# Side-chain swaps in an antibody Fv against Falsibacillus GTP cyclohydrolase

Target, GTP cyclohydrolase from Falsibacillus (possibly a single domain; residues unprefixed): MLIVDLDFKHPNQEMEQIHEQHLKFLKKYYENKTFMTSGPKLSANGGIIVAGNISRARLEEILKEDPYYQNGFMEFRIIEFSSTLVSSDIGVFFQEEIV

Starting Fv (heavy chain H: and light chain L:, each numbered sequentially): VH: DVQLQESGPSLVKPSQTLSLTCSVTGDSMTFGLWSWIRKFPGNRLEYMGYVTSSGFTRYNPSLKSRISITRDTSKNQYYLDLNSVTTEDTATYYCANMWDLYWGQGTLVTVSA VL: DIVLTQSPATLSVTPGNSVSLSCRASQSIFFYLHWYQQKSHESPRLLIKYSSVRASGIPSRFRGRGRGTRFRLSINSVETEDFGMYFCQQSALFPFTFGGGTKLEIK

Co-folded model of the target and the binder:
């Protein structure tokens, strides 16, 4: 499992103008199931993305496609962890195909 | 073009369930925040809640025990059920996709004996 | 819940003059604020999304600004079709909330 901690840098009206392009970037990776959930941080300028079934290196490449990253409005760090306990409601996201 | 259209009864008696349908055209409903919003007499707007395409729901806490929002993606529709209505629930009800910020036309629902 | 306070409640203007409408949030909502116009018996029409981005087909006389807790909608050279209600709406924190509205009317 990978958690992306996004920090927004130097926000201005240019960032507001490209926000819709940022949302299109997110939609692309929701549709192919790379991103499991995301949203703005509460009381902070930034966001969280939870991603699964992907390498850290590939996720770093994907995050650099984000218009916010490309225009200097975003930094990110990736936290990798091993999912030991999983709720039954989301267990399908943590299963590996053995065959 | 995306269009959202509300349908259902215009008059409901107190203590009954208000049931509305939103029909979506021009969007396959594969992604979005499929929402219900109401406007009371006096121009106050209240966001009631949403269902996502995957079936995840969030409800305004003011309505938690009375509200249910469901969807049927095969019919390209989603639904509002509001239980145990009173005259205070008289409002114009809108469906909306609040990810893309599209609104329906609205339907007036009056709750009276 | 995040309270949005719109001011003034009513704004009377002669067509051709410019106006500015205010929306204040009870806590920071960054730029997650949207502006709508609603005329009698119509659905809300999206004007401005994310504080400053005009929605498709919206005339350039409509302009939004703000970030954090203070937001403004400006209408340069008001036209007769601009009269009606204006609402702000936040999408930062659930439940999403609306302002009480500003009525723009002919002077």
């Amino acid at each position: 499992m990978l958690i992306v901690d996004l920090d927004f840098k130097h926000p201005n009206q240019e960032m507001e103008q490209i926000h819709e392009q940022h949302l299109k970037f997110l939609k692309k990776y929701y549709e192919n199931k790379t991103f499991m959930t995301s949203g703005p941080k509460l009381s902070a300028n930034g966001g969280i993305i939870v991603a699964g079934n992907i390498s850290r290196a590939r996720l770093e490449e994907i995050l650099k496609e984000d218009p916010y990253y490309q225009n200097g409005f975003m930094e990110f760090r990736i936290i990798e962890f091993s999912s030991t306990l999983v709720s039954s409601d989301i267990g399908v996201f943590f299963q590996e195909e053995i065959v | 073009d995306v269009q959202l259209q509300e349908s259902g009864p215009s008059l409901v008696k107190p203590s009954q369930t208000l049931s509305l349908t939103c029909s979506v055209t021009g969007d396959s409903m594969t992604f979005g925040l499929w929402s219900w919003i109401r406007k009371f007499p006096g121009n106050r707007l209240e966001y009631m809640g949403y269902v996502t395409s995957s079936g995840f729901t969030r409800y305004n806490p003011s309505l938690k025990s009375r509200i249910s929002i469901t969807r049927d993606t095969s019919k390209n529709q989603y639904y509002l059920d509001l239980n145990s209505v009173t005259t205070e629930d008289t409002a114009t009800y809108y469906c909306a996709n609040m990810w893309d910020l599209y609104w329906g036309q609205g339907t007036l629902v009056t709750v009276s004996a | 819940d995040i309270v949005l306070t719109q001011s003034p409640a009513t704004l009377s203007v002669t067509p051709g003059n410019s106006v500015s409408l205010s929306c204040r949030a009870s806590q920071s909502i960054f730029f997650y604020l949207h502006w709508y116009q609603q005329k009698s018996h119509e659905s809300p029409r999206l004007l401005i999304k994310y504080s400053s981005v005009r929605a498709s087909g919206i005339p350039s006389r409509f302009r939004g600004r703000g970030r954090g807790t203070r937001f403004r909608l400006s209408i340069n050279s008001v036209e007769t079709e601009d009269f009606g209600m204006y609402f702000c709406q936040q999408s930062a924190l659930f439940p999403f909330t609306f302002g009480g509205g500003t009525k723009l009317e002919i002077k």

All structures, and all verdicts on whether a swap helped, hurt or preserved binding, were computed rather than measured.

## L: phenylalanine 30 to serine

L:Phe30, in CDR-L1, lay against the target's Phe8, Pro11, Met15 and Asn45. With serine there, the modelled interaction got weaker, and the starting design remained the incumbent. The variant had no reliable pose. A small polar side chain probably could not cover this mostly nonpolar patch.

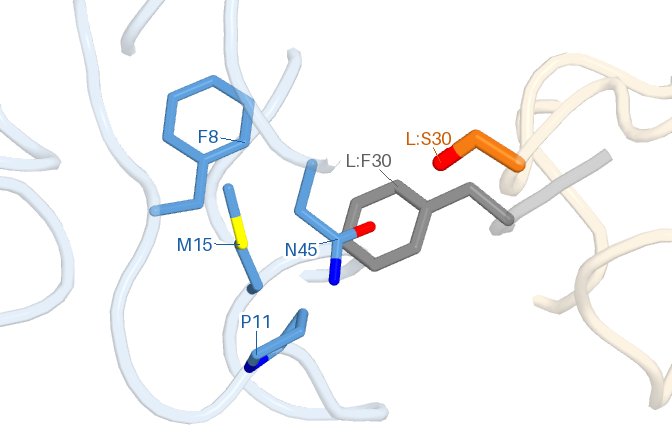
L: phenylalanine 30 to serine near Phe8, Pro11, Met15 and Asn45, with the old side chain gray, the new one orange and target residues blue. Dashes in these pictures mark polar contacts in a single prediction; the text counts only contacts that most of the models share.

## L: phenylalanine 31 to aspartate

The neighbouring L:Phe31 rested on Met15, Glu16 and His19 in a target helix. Aspartate made the modelled interaction much weaker and left the binding geometry uncertain. The swap removed a broad hydrophobic surface and would have put a negative charge near Glu16, both plausible costs.

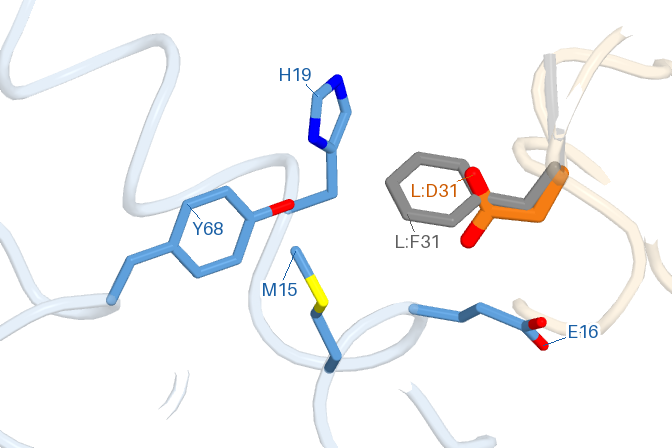
L: phenylalanine 31 to aspartate, laid onto the earlier design's pose, with Met15, Glu16, His19 and Tyr68.

## L: phenylalanine 30 to tryptophan and L: alanine 92 to serine

L:Phe30 covered the patch around Phe8 and Met15, while L:Ala92 in CDR-L3 only grazed Pro40. Together these swaps greatly weakened the modelled interaction. No dependable pose emerged. The larger ring may have crowded its site, or the hydroxyl may have suited position 92 poorly, but the effects could not be separated.

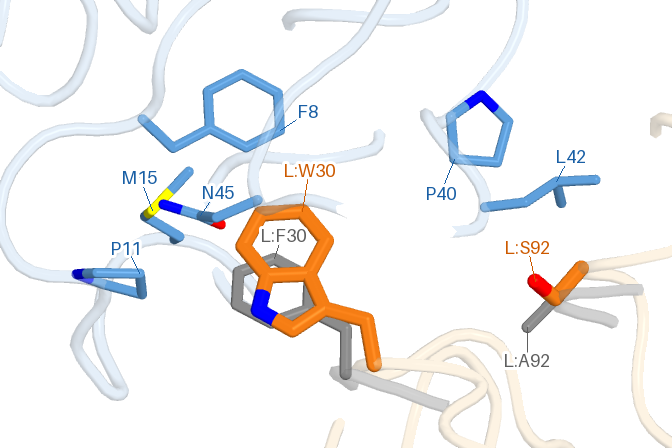
L: phenylalanine 30 to tryptophan and L: alanine 92 to serine, with Phe8, Pro11, Met15, Pro40, Leu42 and Asn45.

## L: phenylalanine 31 to threonine and L: serine 52 to histidine

Both original residues met Glu16, L:Phe31 through packing and L:Ser52, in CDR-L2, through a hydrogen bond. The modelled interaction came out far weaker. The variant could not be placed with confidence. Loss of the ring, disruption of the hydrogen bond, or both could have been responsible.

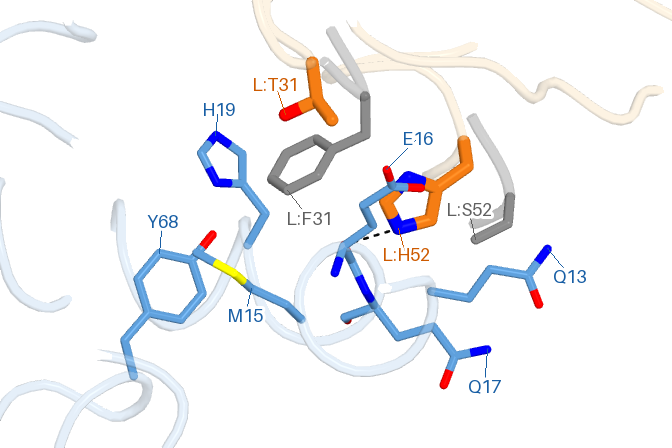
L: phenylalanine 31 to threonine and L: serine 52 to histidine, with Gln13, Met15, Glu16, Gln17, His19 and Tyr68.

## L: leucine 33 to phenylalanine

L:Leu33, in CDR-L1, had no lasting contact with the target. Phenylalanine strengthened the modelled interaction, and this variant became the incumbent. The new ring made no stable target contact either, but L:Ser52 now packed against Gln13. The benefit was probably indirect, perhaps from repacking beneath the light-chain loops.

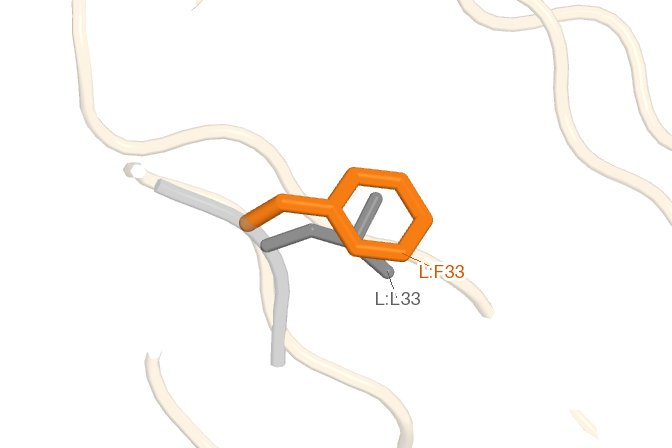
L: leucine 33 to phenylalanine, with no target residue near enough to draw.

## L: valine 53 to tyrosine

In CDR-L2, L:Val53 sat against Glu16 and Gln17. The modelled interaction became much weaker with tyrosine, and the incumbent stayed. No trustworthy pose was found. A compact valine can fit close to a helix, where a long, rigid ring may have lacked room.

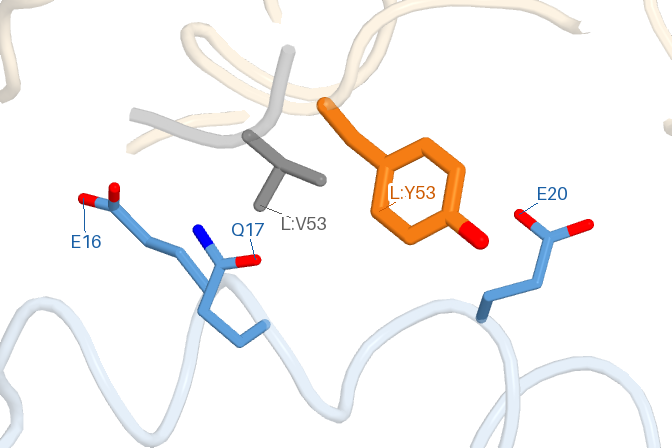
L: valine 53 to tyrosine, with Glu16, Gln17 and Glu20.

## L: phenylalanine 31 to tryptophan and L: serine 52 to aspartate

L:Phe31 lay on Met15, Glu16 and His19, and L:Ser52 touched Gln13 while hydrogen bonding to Glu16. This pair left the modelled interaction far weaker, with no settled pose. Aspartate would have replaced a hydrogen-bond donor with a charge that repels Glu16, and tryptophan may have been too bulky. Neither swap could be blamed individually.

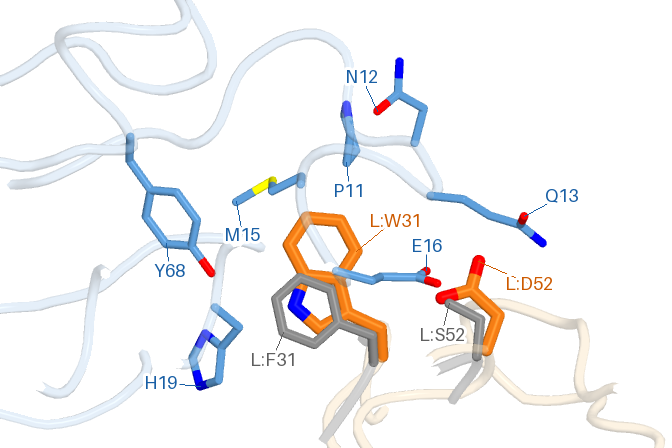
L: phenylalanine 31 to tryptophan and L: serine 52 to aspartate, laid onto the earlier design's pose, with Pro11, Asn12, Gln13, Met15, Glu16, His19 and Tyr68.

## H: phenylalanine 56 to tyrosine

H:Phe56, in CDR-H2, made no persistent contact with the target. The modelled interaction was essentially unchanged by the swap, which was not kept. Tyrosine also stayed clear of the target, so its added hydroxyl apparently had nothing there to engage.

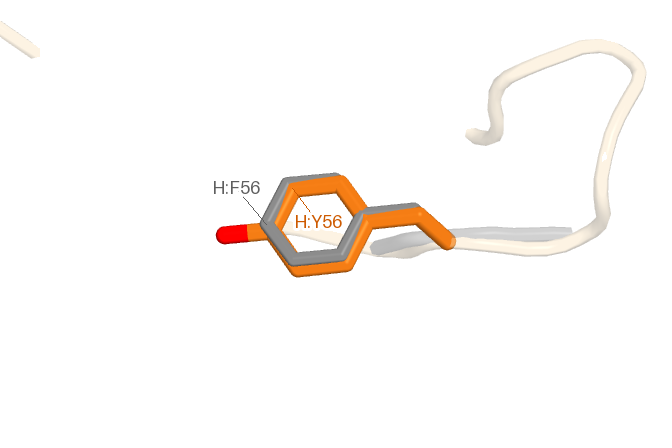
H: phenylalanine 56 to tyrosine, with no target residue within drawing range.

## L: leucine 93 to phenylalanine

L:Leu93, in CDR-L3, packed against Leu42 in a target loop. A stronger modelled interaction made this variant the incumbent, carrying L:Phe33 with it. L:Phe93 reached Pro40 and Lys41 as well as Leu42. Elsewhere, L:Tyr32 rested on His19 and L:Phe30 lost Asn45. The broader ring probably helped by covering more nonpolar surface, which proline and the carbon chain of lysine can both supply.

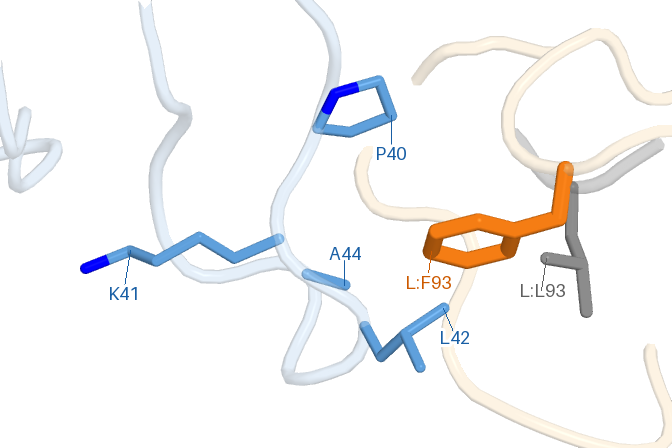
L: leucine 93 to phenylalanine, with Pro40, Lys41, Leu42 and Ala44.

## L: serine 28 to threonine

L:Ser28, in CDR-L1, just brushed Ala44. Threonine weakened the modelled interaction and was dropped. It did pack against Ala44, so the contacts did not explain the result. Its branched side chain may have disturbed the loop's preferred shape.

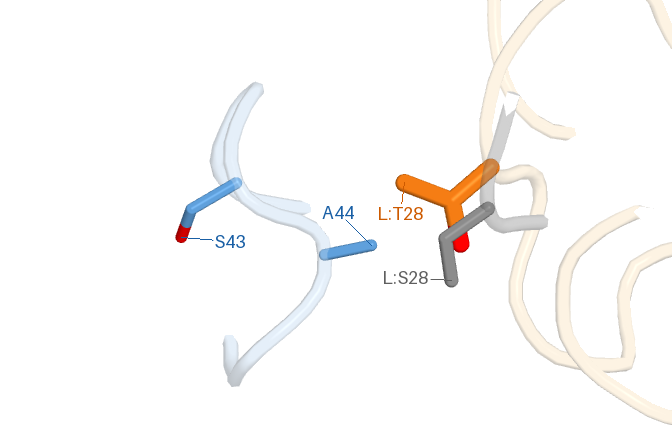
L: serine 28 to threonine, with Ser43 and Ala44.

## H: phenylalanine 31 to valine

H:Phe31, in CDR-H1, leaned on the helical residues Lys27 and Tyr30. The modelled interaction got weaker with valine, leaving the incumbent in place. H:Val31 kept those partners and added Glu31, H:Thr30 hydrogen bonded to Glu31, and H:Trp99 reached Lys27 and Tyr30. These gains did not account for the decline. Possibly the aromatic face had packed better than the contacts that replaced it.

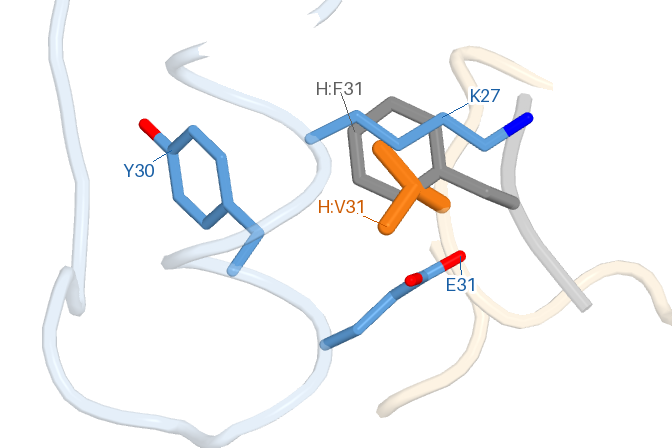
H: phenylalanine 31 to valine, with Lys27, Tyr30 and Glu31.

## L: tyrosine 32 to tryptophan and L: alanine 92 to glycine

L:Tyr32, in CDR-L1, packed against His19, and L:Ala92 made glancing contact with Pro40. The modelled interaction grew stronger, and both swaps entered the incumbent. L:Trp32 lay against Phe8, Pro40 and Ala44 instead of His19. L:Gly92 still only skimmed Pro40, while L:Phe93 gained Ala44. The large indole plausibly filled a hydrophobic patch, with glycine allowing room or flexibility, though neither swap was tested alone.

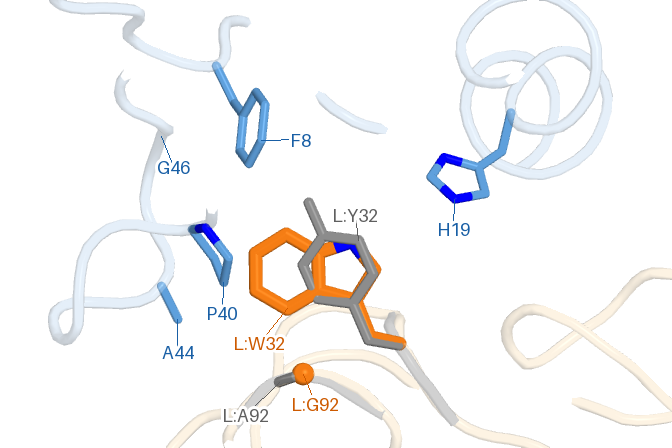
L: tyrosine 32 to tryptophan and L: alanine 92 to glycine, with Phe8, His19, Pro40, Ala44 and Gly46.

## L: phenylalanine 31 to methionine

L:Phe31 still spanned Met15, Glu16 and His19. Methionine gave a weaker modelled interaction and was not retained. L:Met31 held Glu16 and His19 but lost Met15, and L:Tyr50 came away from Glu20. A flexible hydrophobic chain seemed only a partial substitute for the flat ring.

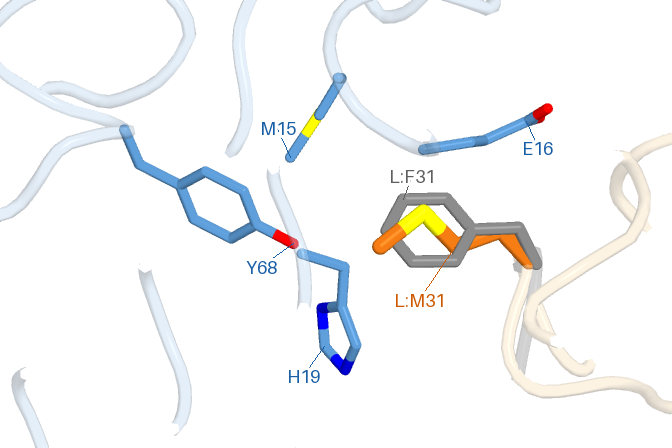
L: phenylalanine 31 to methionine, with Met15, Glu16, His19 and Tyr68.

## L: phenylalanine 93 to leucine

L:Phe93 covered Pro40, Lys41, Leu42 and Ala44. Restoring the original leucine sharply weakened the modelled interaction, so phenylalanine stayed. The pose became uncertain, even though earlier designs had docked with leucine here. This suggested that the arrangement with L:Trp32 and L:Gly92 depended on the ring at position 93.

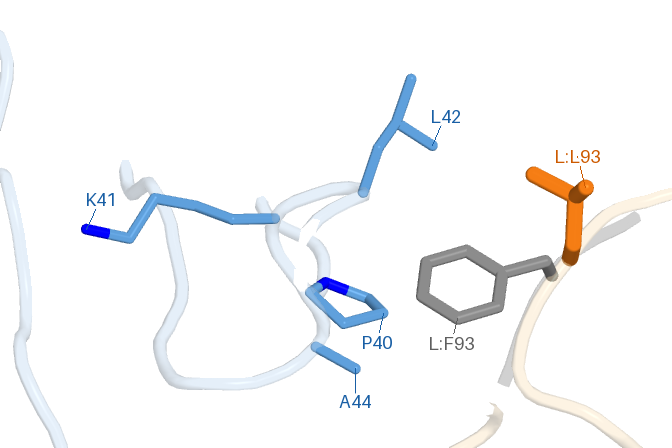
L: phenylalanine 93 to leucine, with Pro40, Lys41, Leu42 and Ala44.

## L: phenylalanine 31 to leucine

This swap replaced the ring lying on Met15, Glu16 and His19 with a branched aliphatic group. The modelled interaction was far weaker than the incumbent's, and no reliable pose was obtained. Hydrophobicity alone appeared insufficient. Leucine is shorter and more rigid than methionine, which may explain why it fared worse.

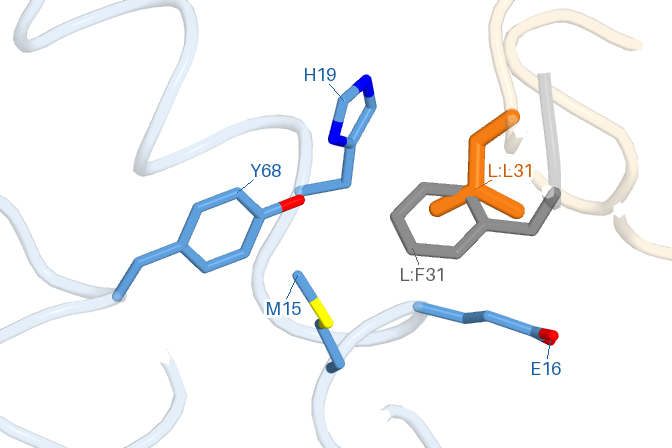
L: phenylalanine 31 to leucine, with Met15, Glu16, His19 and Tyr68.

## L: phenylalanine 31 to alanine

Alanine cut the same helix-facing side chain back to a methyl group. A much weaker modelled interaction followed, again without a well-defined pose. Since alanine added neither charge nor bulk, the missing ring was the likeliest cause.

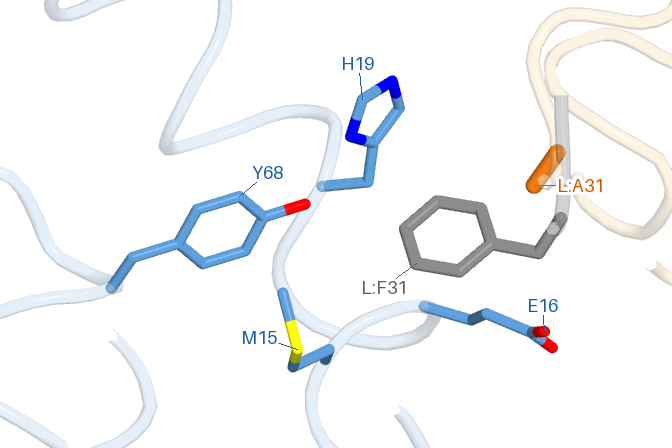
L: phenylalanine 31 to alanine, with Met15, Glu16, His19 and Tyr68.

## L: glycine 92 to serine

L:Gly92 lay at the very edge of contact with Pro40. Serine made the modelled interaction much weaker, and glycine was kept. L:Ser92 touched Pro40 just as lightly, but L:Trp32 lost Ala44, L:Ser52 lost its packing on Gln13, and L:Val53 lost Glu16. Even a small side chain may have shifted the surrounding loops. Serine could therefore also have contributed to the loss when it was paired with L:Trp30.

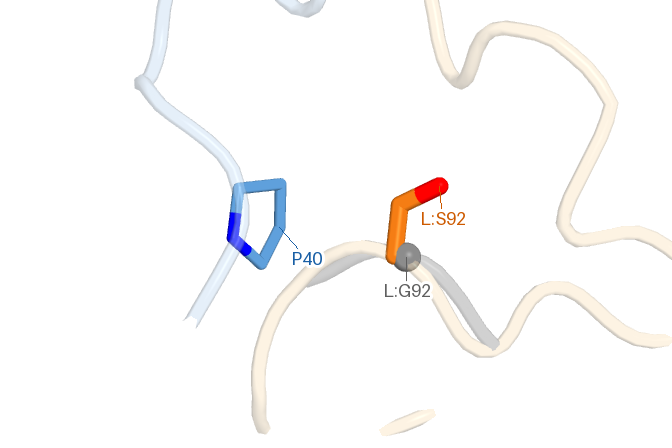
L: glycine 92 to serine, with Pro40.

## L: lysine 49 to histidine

The framework residue L:Lys49 packed against Glu20 and formed a salt bridge with it. With histidine the modelled interaction weakened greatly, and the incumbent stood. L:His49 scarcely reached Glu20. L:Tyr50 exchanged Glu20 for Leu23, L:Ser52 lost Gln13, and L:Phe93 lost Lys41. Shorter and mostly uncharged at neutral pH, histidine probably could not supply the salt bridge that helped position the Fv.

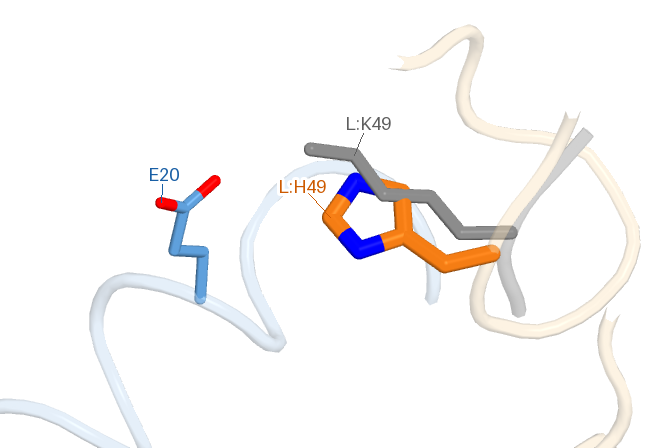
L: lysine 49 to histidine, with Glu20.

## The resulting design

The best design carried L: tyrosine 32 to tryptophan, L: leucine 33 to phenylalanine, L: alanine 92 to glycine and L: leucine 93 to phenylalanine. Its modelled interaction was far stronger than the starting design's, and its interface was predicted with confidence.

Its sequence was: VH: DVQLQESGPSLVKPSQTLSLTCSVTGDSMTFGLWSWIRKFPGNRLEYMGYVTSSGFTRYNPSLKSRISITRDTSKNQYYLDLNSVTTEDTATYYCANMWDLYWGQGTLVTVSA VL: DIVLTQSPATLSVTPGNSVSLSCRASQSIFFWFHWYQQKSHESPRLLIKYSSVRASGIPSRFRGRGRGTRFRLSINSVETEDFGMYFCQQSGFFPFTFGGGTKLEIK

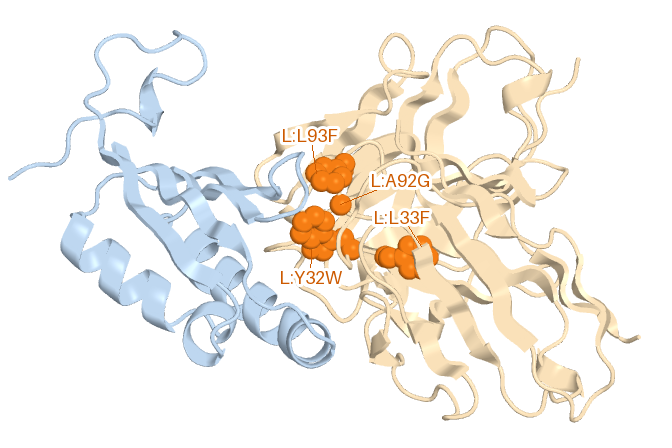
The whole final complex, with the target pale blue, the binder pale orange and side chains that differ from the start as orange spheres.

## What the predictions favored

The light chain carried most of the interface, and the predictions favored aromatic rings over the target's nonpolar surfaces. L:Phe30 covered Phe8, Pro11 and Met15, while L:Phe31 lay on Met15, Glu16 and His19 and outperformed every replacement tried. L:Phe93 spanned Pro40, Lys41, Leu42 and Ala44. L:Trp32, favored together with glycine at L:92, reached Phe8, Pro40 and Ala44. Away from the contact surface, phenylalanine was preferred to leucine at L:33.

The acidic helix face was matched by positive charges and hydrogen-bond donors. L:Lys49 paired with Glu20, and L:Ser52 hydrogen bonded to Glu16. L:Arg67, never varied, formed a salt bridge with Glu16 and a hydrogen bond to the Pro11 backbone. Beside them, compact L:Val53 fitted against Glu16 and Gln17, and L:Tyr50 rested on His19 and Glu20. The heavy chain contributed H:Phe31 on Lys27 and Tyr30, and H:Trp99 on Leu23.

The predictions argued against trading the tested phenylalanine contacts for smaller or aliphatic side chains, placing acidic residues near Glu16, or giving up the salt bridge to Glu20. They also disfavored added bulk in the form of tyrosine at L:53, serine at L:92 or threonine at L:28, the last despite a new contact.